How does a nanobody get a grip on a surface that mixes positive charge, polar loops and hydrophobic side chains? That is the problem at this site on a putative NAD(P)H nitroreductase from Acanthopleuribacteraceae. Lysines and arginines lie near aliphatic and aromatic residues, and any polar group that a binder buries needs compensation for the water it loses.

Target sequence: MPDDLHVPGDERARLILTHLRERRSLPANRMKPDPIPEDQLLAILEAANWAPTHKFTEPWRFRIYREDGRAALAKVLAETYTATAGDAFTPKKLEKIHARLAHVPLAIALIMEPSEKCGLPEYEEILAVGCAAQNLHLAAHALGIGLIWSSPRYLDHPKLRTFLQLEGRMKCFGFLYMGYPVDCWPKSKRGPVEEKIVFVES

Starting nanobody (VHH): QVQLVESGGGLVQAGGSLRLSCAASRSDIFLDDMGWYRQAPGKQRELVADISDDGTAHYADSVKGRFTIARDNAKNTAYLQMNSLKPEDTAVYYCNADGEFMSDFDLWGQGTQVTVSS

This is the structural model for those sequences.
């Protein structure tokens, strides 16, 4: 190639690969209550919107709960927990639902609206929403904003579906709680990637 | 897969002490609350004590002043010191831990028997 050709060097690759390694979930109780500025929220959602989808269906939908809207969400989650917990019910977990949504500045319901026109297997639309959620998390982390993805077992309960305005094959995959960290990011580790690889060369 | 492993149960005379331990099988995952519930035959499972990752503890009224919960976040392990045990404390004690990531799920141990003889 010509000597004058400018190509991305090792710096871009290093920054991206480092960021992928360093991204962490942040527990809701380690988040500051400070509001997330709307321009940062929109930038994060824009990053999610660049996720790939088969046939360009773009099935991700976001319902944003902030300020007083968090109380409405807390009420429905608390009622749904109470209706479904059975013998596992505790007053402590009920209080925690209210406390979490009173404390964190932002909650996003992560929703799939699958395309009715394209005939795609449902798992492809689910994978696409997963890609959007991961892009969302990476962008939030890059802006110093903590995020945890919570997915209660009762997500398909009729009361919650009605509250979230889910129709037909729409599904909620949980809630992304977001807020700036009060201290450092949690540590984590992974097992060796080599144990997850099979090379097929013949 | 994450498991909770309880230890420290057994038979003890009234007025005695036991120390329960609960260790998660992985130390590198986030656990929000850890604690114990107990269930006597024919009764509902009830909270005994729990402790959040920042060290804030809560106790059932029936055990306040007698039981102390502590946790070691580096090991994802919780400890319940049970003093001045009474026959009413006889139950299966279940370790519980919860997490918000992925599935907002409860982890439960298999339970350990505590028997307090009069």
């Amino acid at each position: 190639m010509p000597d004058d050709l400018h190509v991305p060097g090792d710096e871009r690759a290093r920054l991206i690969l480092t960021h992928l390694r360093e991204r962490r979930s942040l527990p809701a109780n380690r988040m500051k209550p400070d509001p997330i500025p709307e321009d940062q929220l929109l930038a994060i959602l824009e990053a999610a919107n660049w996720a790939p989808t088969h046939k360009f269906t773009e099935p991700w939908r976001f319902r944003i709960y902030r300020e007083d809207g968090r109380a409405a969400l807390a009420k429905v989650l608390a009622e749904t927990y109470t209706a479904t917990a059975g013998d596992a019910f505790t007053p402590k977990k009920l209080e925690k639902i209210h406390a979490r949504l009173a404390h964190v500045p932002l909650a996003i319901a992560l929703i799939m609206e699958p395309s009715e026109k394209c005939g795609l297997p449902e798992y492809e639309e689910i994978l696409a929403v997963g890609c959007a959620a991961q892009n969302l998390h990476l962008a939030a982390h890059a802006l110093g904003i903590g995020l945890i993805w919570s997915s209660p077992r009762y997500l398909d309960h009729p009361k919650l579906r009605t509250f979230l305005q889910l129709e037909g094959r729409m599904k909620c995959f949980g809630f992304l709680y977001m807020g700036y960290p009060v201290d450092c990011w949690p540590k984590s580790k992974r097992g060796p990637v080599e144990e997850k690889i099979v090379f097929v060369e013949s | 897969q994450v498991q909770l492993v309880e230890s420290g149960g057994g038979l003890v005379q009234a007025g005695g002490s036991l120390r329960l331990s609960c260790a998660a099988s992985r130390s590198d995952i986030f656990l929000d609350d850890m604690g114990w519930y107990r269930q006597a035959p024919g009764k509902q499972r009830e909270l005994v004590a729990d402790i959040s990752d920042d060290g804030t503890a809560h106790y059932a009224d029936s055990v306040k002043g007698r039981f102390t919960i502590a946790r070691d976040n580096a090991k994802n392990t919780a400890y319940l010191q049970m003093n001045s045990l009474k026959p009413e404390d006889t139950a299966v004690y279940y370790c519980n831990a919860d997490g918000e990531f992925m599935s907002d799920f409860d982890l439960w141990g298999q339970g350990t028997q505590v028997t307090v003889s009069s």

All structures and outcomes here are computed rather than measured, with each mutation's effect inferred from a predicted interface. Residues are numbered sequentially along each chain, not by an antibody scheme.

Q: The first variant combines D28G in CDR1 with F101N, D104N and D106R in CDR3. How does it compare with the start?

A: Predicted affinity is lower, so the starting design stays. Neither sequence can be placed reliably on the target, leaving no contacts to explain the result. Removing aspartates and adding arginine may suit a basic site poorly, but no single mutation can be blamed.

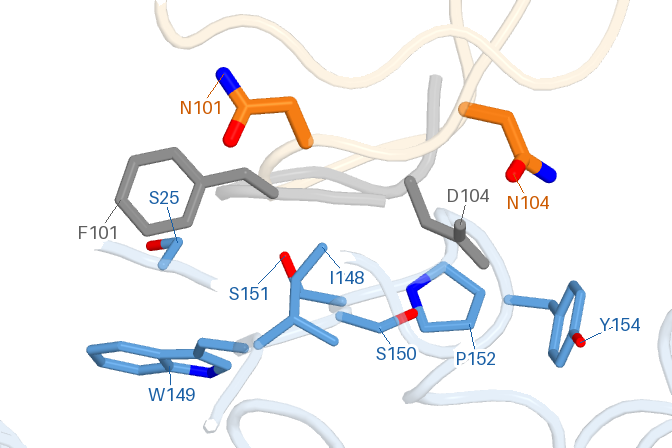
Binder mutations D104N and F101N are shown with target W149, S150 and S151, with old side chains in gray, new ones in orange and target residues in blue. The close-ups each come from a single predicted structure, whose polar contacts are dashed; some don't hold up in repeat predictions, and the text doesn't count them.

Q: What does D33R, a charge reversal in CDR1, do to the starting design?

A: It is predicted to weaken binding and is dropped. The binding mode remains uncertain, so repulsion from the target's lysines is only a possible explanation.

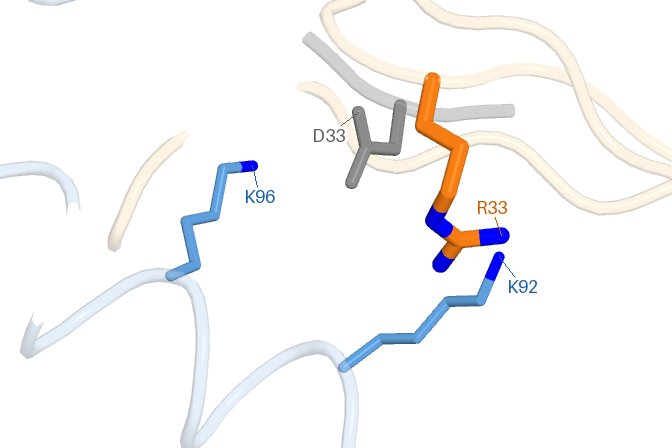
Binder D33R is shown with target K92 and K96.

Q: F30I trades an aromatic ring in CDR1 for a branched aliphatic side chain. What follows?

A: Predicted affinity is about the same, and the binder keeps F30. With neither design convincingly docked, this says little about which shape the position prefers.

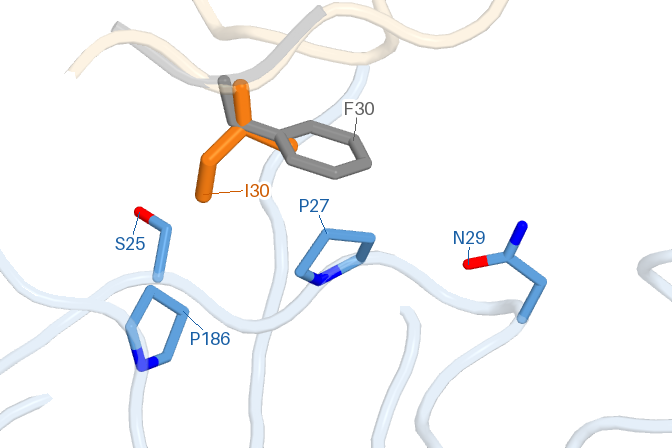
Binder F30I is shown with target S25, P27, N29 and P186.

Q: What happens when F101G removes a side chain from CDR3?

A: The mutation is predicted to strengthen binding, making this the best design so far. A defined binding mode emerges, in which the backbone of binder G101 hydrogen-bonds to the backbone of target S151. The phenylalanine may have obstructed this close approach, or glycine may permit a loop conformation that other residues adopt less easily.

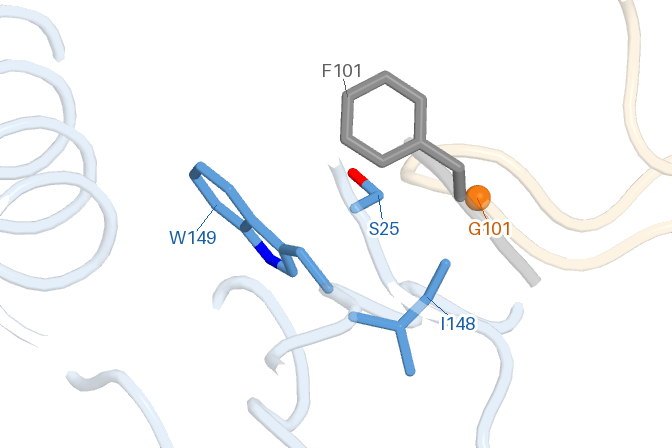
Binder F101G is shown with target S25, I148 and W149.

Q: With G101 in place, CDR3 receives D98E, E100L, M102I and S103P. How does this variant fare?

A: Predicted affinity is much higher, and all four mutations are carried forward. Binder D98 only grazes target K96, whereas the longer E98 forms a salt bridge with target K93. At binder position 100, glutamate pairs with target R100 and rests against I148. Leucine gives up that salt bridge but nestles among target R100, I148, S150 and Y177, a patch whose nonpolar surfaces plausibly suit it.

Binder I102 still lies against target W149, though without methionine's backbone hydrogen bonds to W149 and S151. Binder P103 loses the serine's backbone bond to target S151 and just brushes S151 and R153. Meanwhile, binder D104 gains hydrogen bonds to the S151 backbone, and binder D50 settles against target K92. Better packing and rearranged backbone pairing may together outweigh the losses, but the credit cannot be divided among the mutations.

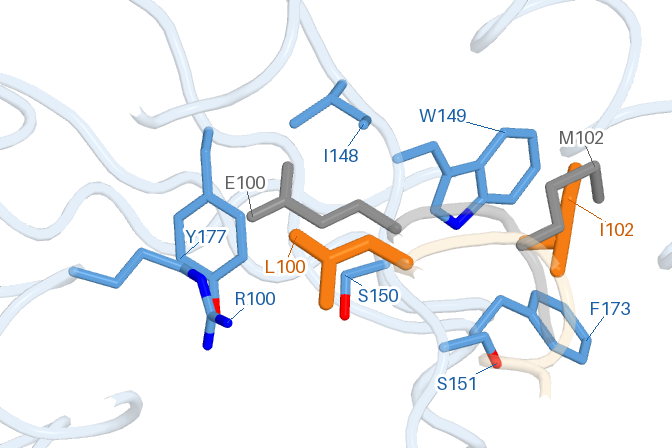
Binder E100L and M102I are shown with target R100, I148, W149 and Y177.

Q: What is the effect of D32R, which turns a CDR1 acid into a base?

A: Binding is predicted to weaken sharply, so D32 stays. The aspartate forms a salt bridge with target K96. Arginine loses it, leans on target P27 and brings its positive charge close to target R100. The nanobody also moves, pulling binder L100 off target R100 and S150 and breaking the bond from binder D28 to the target K189 backbone. The charge mismatch probably unsettles the wider interface, and new contacts elsewhere do not make up for it.

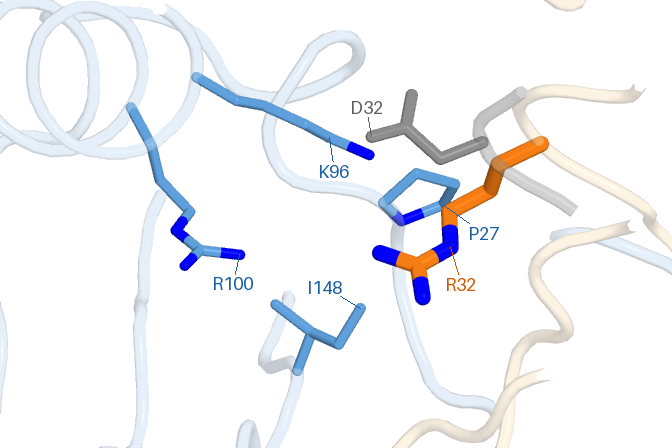
Binder D32R is shown with target P27, K96 and R100.

Q: I102L replaces a CDR3 isoleucine with its isomer. What is the outcome?

A: Predicted affinity falls steeply, and the mutation is discarded. Binder I102 sits against target W149, but leucine instead contacts target I148, S150 and Y177, the patch that binder L100 occupies in the best design so far. The nanobody repositions, and binder D32 loses its salt bridge to target K96 while binder E98 gains one. Isoleucine branches closer to the backbone than leucine does, which may help hold this loop in register.

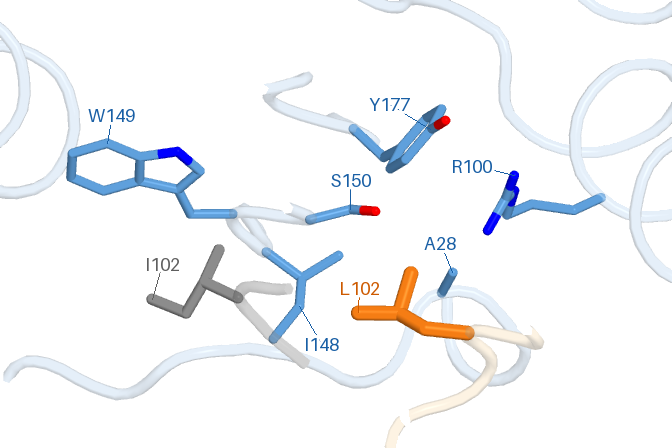
Binder I102L is shown with target I148, W149, S150 and Y177, with the old binder laid onto the new pose.

Q: How do D28R and F30S in CDR1 perform alongside L100D and I102Q in CDR3?

A: Together they are predicted to weaken binding greatly, and none is kept. Beforehand, binder D28 hydrogen-bonds to target S188 and the K189 backbone, binder F30 rests on target P27, and binder L100 and I102 cover the target strand around I148 and W149. Afterward, no reliable binding mode remains. Making hydrophobic contact residues polar is a likely cause, though the charge reversal could also contribute.

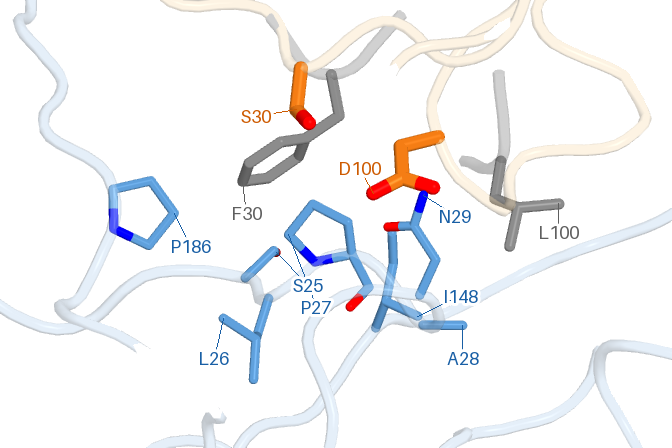
Binder L100D and F30S are shown with target P27, I148 and P186, with the variant laid onto the earlier design's pose.

Q: What comes of G101Q, which puts a polar side chain in CDR3?

A: Predicted affinity is far lower, so glycine remains. The backbone hydrogen bond to target S151 disappears, and the glutamine makes only glancing contact with target W149. Taken with F101G, this suggests that the position needs glycine's small size or backbone freedom.

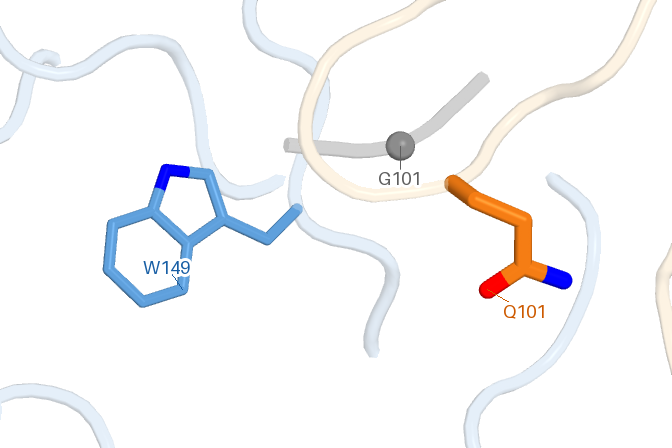
Binder G101Q is shown with target W149.

Q: Further along CDR3, how does P103Y affect the design?

A: It is predicted to weaken binding substantially and is rejected. Proline lightly touches target S151 and R153, while tyrosine brushes only S151, and the binder even gains contacts elsewhere. The contacts do not explain so large a loss. One possibility is that proline's rigid ring helps shape the loop.

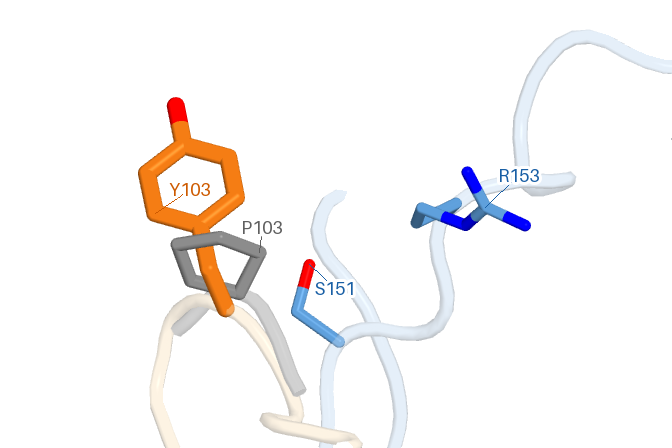
Binder P103Y is shown with target S151 and R153.

Q: D32E lengthens a CDR1 acid by one methylene group. What does that do?

A: Predicted affinity hardly changes, and D32 is retained. Glutamate forms a salt bridge with target R100 in place of aspartate's bridge with target K96. Set beside D32R, this suggests that negative charge matters more here than which basic neighbour it pairs with.

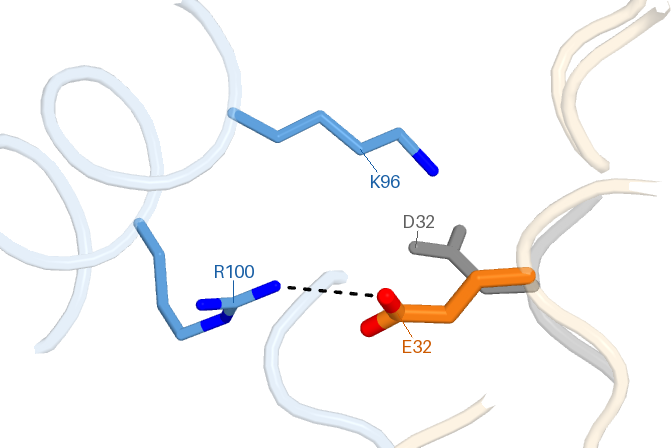
Binder D32E is shown with target K96 and R100.

Q: A variant spanning all three CDRs carries R26F, D53E, L100R and G101L. How does it compare?

A: Its predicted affinity is much lower, and the best design so far stands. Binder R26 bonds to the target K189 backbone and binder D53 engages target N29 and R30, but neither replacement holds a lasting contact. The binder's new arginine at position 100 loses leucine's packing and sits near the target's own positively charged R100. Binder L101 lacks glycine's backbone bond to target S151. The nanobody shifts, and its D32 and D33 lose their salt bridges to target K96 and K92. The CDR3 mutations are plausible culprits, but this variant does not isolate them.

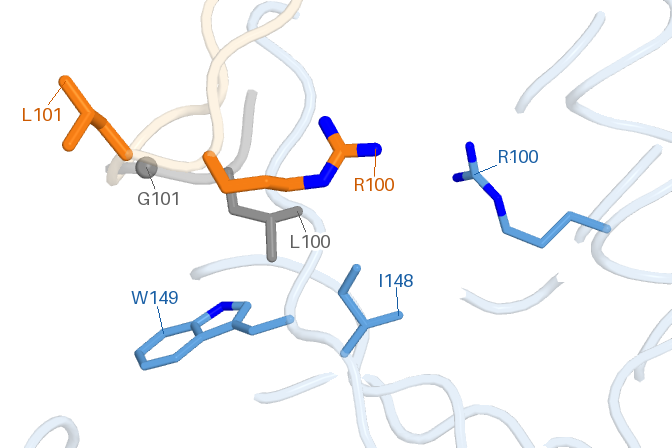
Binder L100R and G101L are shown with target R100, I148 and W149, with the old binder laid onto the new pose.

Q: What about R26Y and D28F in CDR1, combined with E98Q and I102L in CDR3?

A: This set is predicted to weaken binding and is not adopted. Binder Y26 preserves the bond to the target K189 backbone, while binder F28 exchanges aspartate's hydrogen bonds for packing along target K187, S188 and K189. Binder Q98 hydrogen-bonds to target K96, replacing the salt bridge to K93. As before, binder L102 moves onto target I148, S150 and Y177, and the nanobody shifts. The predicted loss is smaller than with I102L alone, so the other mutations may partly compensate.

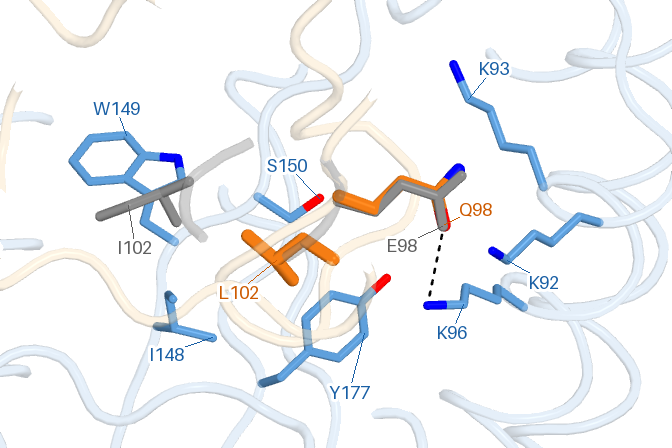
Binder I102L and E98Q are shown with target K93, K96, I148 and W149, with the old binder laid onto the new pose.

Q: D53P replaces an aspartate in CDR2 with proline. What is the result?

A: Predicted affinity rises, and this becomes the best design so far. The aspartate's hydrogen bond to target N29 and salt bridge to target R30 are both lost, and proline only skims N29. Elsewhere, however, binder D33 now presses against target K96, and binder H58 hydrogen-bonds to target K92. Proline may restrain CDR2 in a shape that serves these other contacts, or the aspartate's interactions may not have repaid the cost of shedding water.

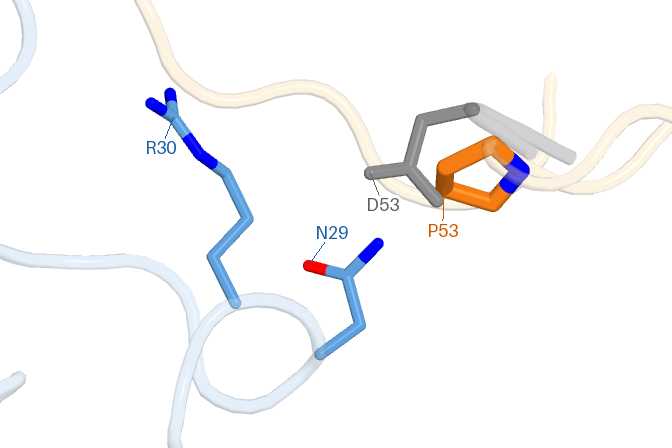
Binder D53P is shown with target N29 and R30.

Q: With P53 in place, what does the neighbouring mutation S52N do?

A: It leaves predicted binding essentially unchanged, so S52 stays. Neither serine nor asparagine makes persistent contact with the target, which probably explains the tolerance.

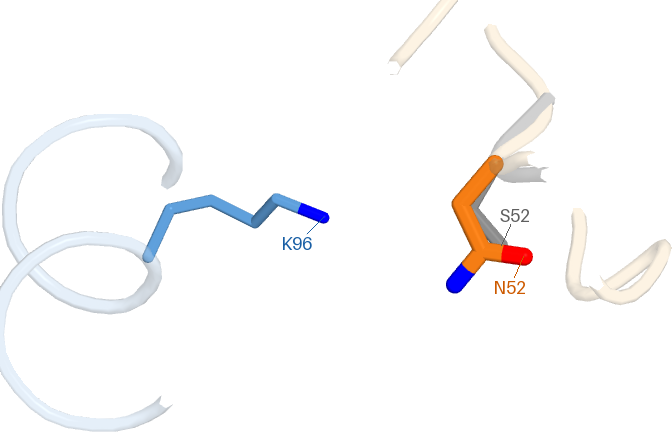
Binder S52N is shown with target K96.

Q: T56I makes a CDR2 position more hydrophobic. How does the design respond?

A: There is no appreciable change in predicted affinity, and T56 is kept. Neither residue consistently reaches the target, so the added nonpolar surface appears to have nothing there to bury itself against.

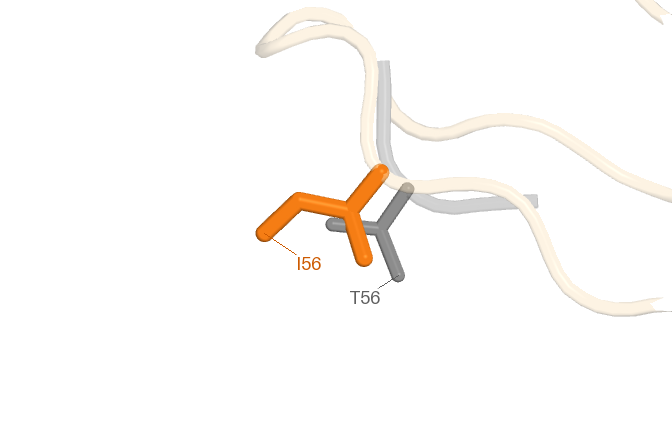
Binder T56I is shown with no target residue close enough to be drawn.

Q: What happens when D32E in CDR1 is joined by L100R, D104F and D106N in CDR3?

A: The variant is predicted to bind far more weakly and is set aside. It can no longer be positioned with confidence, so only the old contacts offer clues. Binder L100 fills the patch around target I148, binder D104 hydrogen-bonds to target S150 and S151, and binder D106 pairs with target K93. Because D32E alone is tolerated in an earlier design, the CDR3 mutations are the likelier cause, though their shares are unknown.

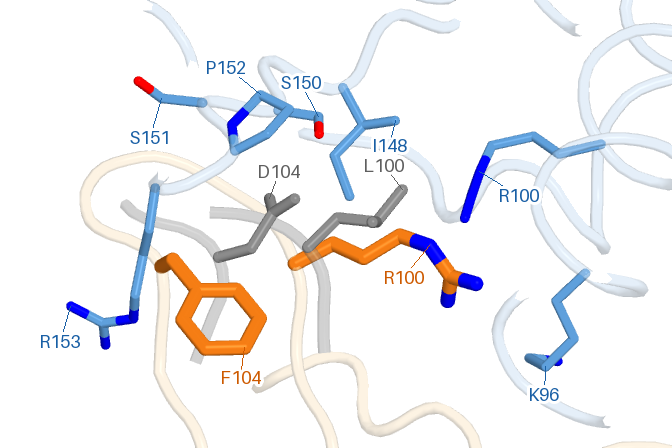
Binder D104F and L100R are shown with target R100, I148, S150 and S151, with the variant laid onto the earlier design's pose.

The best design overall carries D53P, D98E, E100L, F101G, M102I and S103P. Its predicted affinity is far higher than that of the start, and its interface is modelled with moderate confidence.

Final sequence: QVQLVESGGGLVQAGGSLRLSCAASRSDIFLDDMGWYRQAPGKQRELVADISPDGTAHYADSVKGRFTIARDNAKNTAYLQMNSLKPEDTAVYYCNAEGLGIPDFDLWGQGTQVTVSS

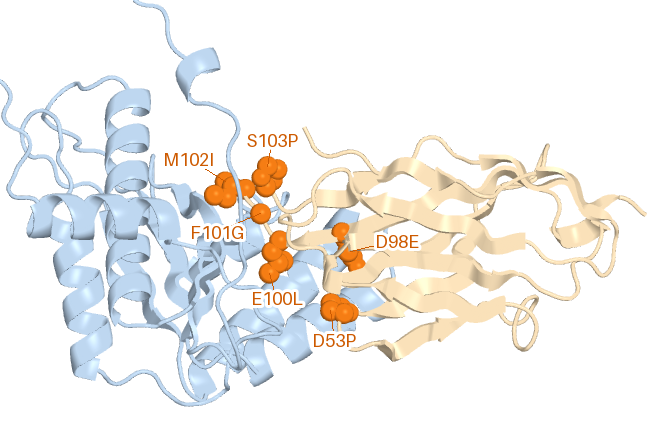
The final complex is shown with the target in pale blue, the binder in pale orange and the side chains that differ from the start as orange spheres.

Against this target, the predictions favor a CDR3 that combines hydrophobic packing with backbone pairing. Binder L100 covers target R100, I148, S150 and Y177, and binder I102 rests on target W149. Binder G101 and D104 pair with the target S151 backbone, while binder P103 lies against target R153. Single mutations support glycine at 101, isoleucine at 102 and proline at 103, whereas the case for L100 and D104 rests on contacts and combined changes.

Around this core, the predictions favor binder acids facing the target's helical lysines: D32 with K96, D33 with K92 and K96, D50 with K92, and E98 and D106 with K93. In CDR1, D28 supplies hydrogen bonds to target S188 and K189, and F30 offers a nonpolar face to target S25, P27 and P186. In CDR2, proline is preferred over aspartate at 53, and positions 52 and 56 tolerate the changes tried. The predictions argue against positive charge at binder position 32, bulk at 101, leucine at 102 and tyrosine at 103, and, less directly, against a charged side chain at 100.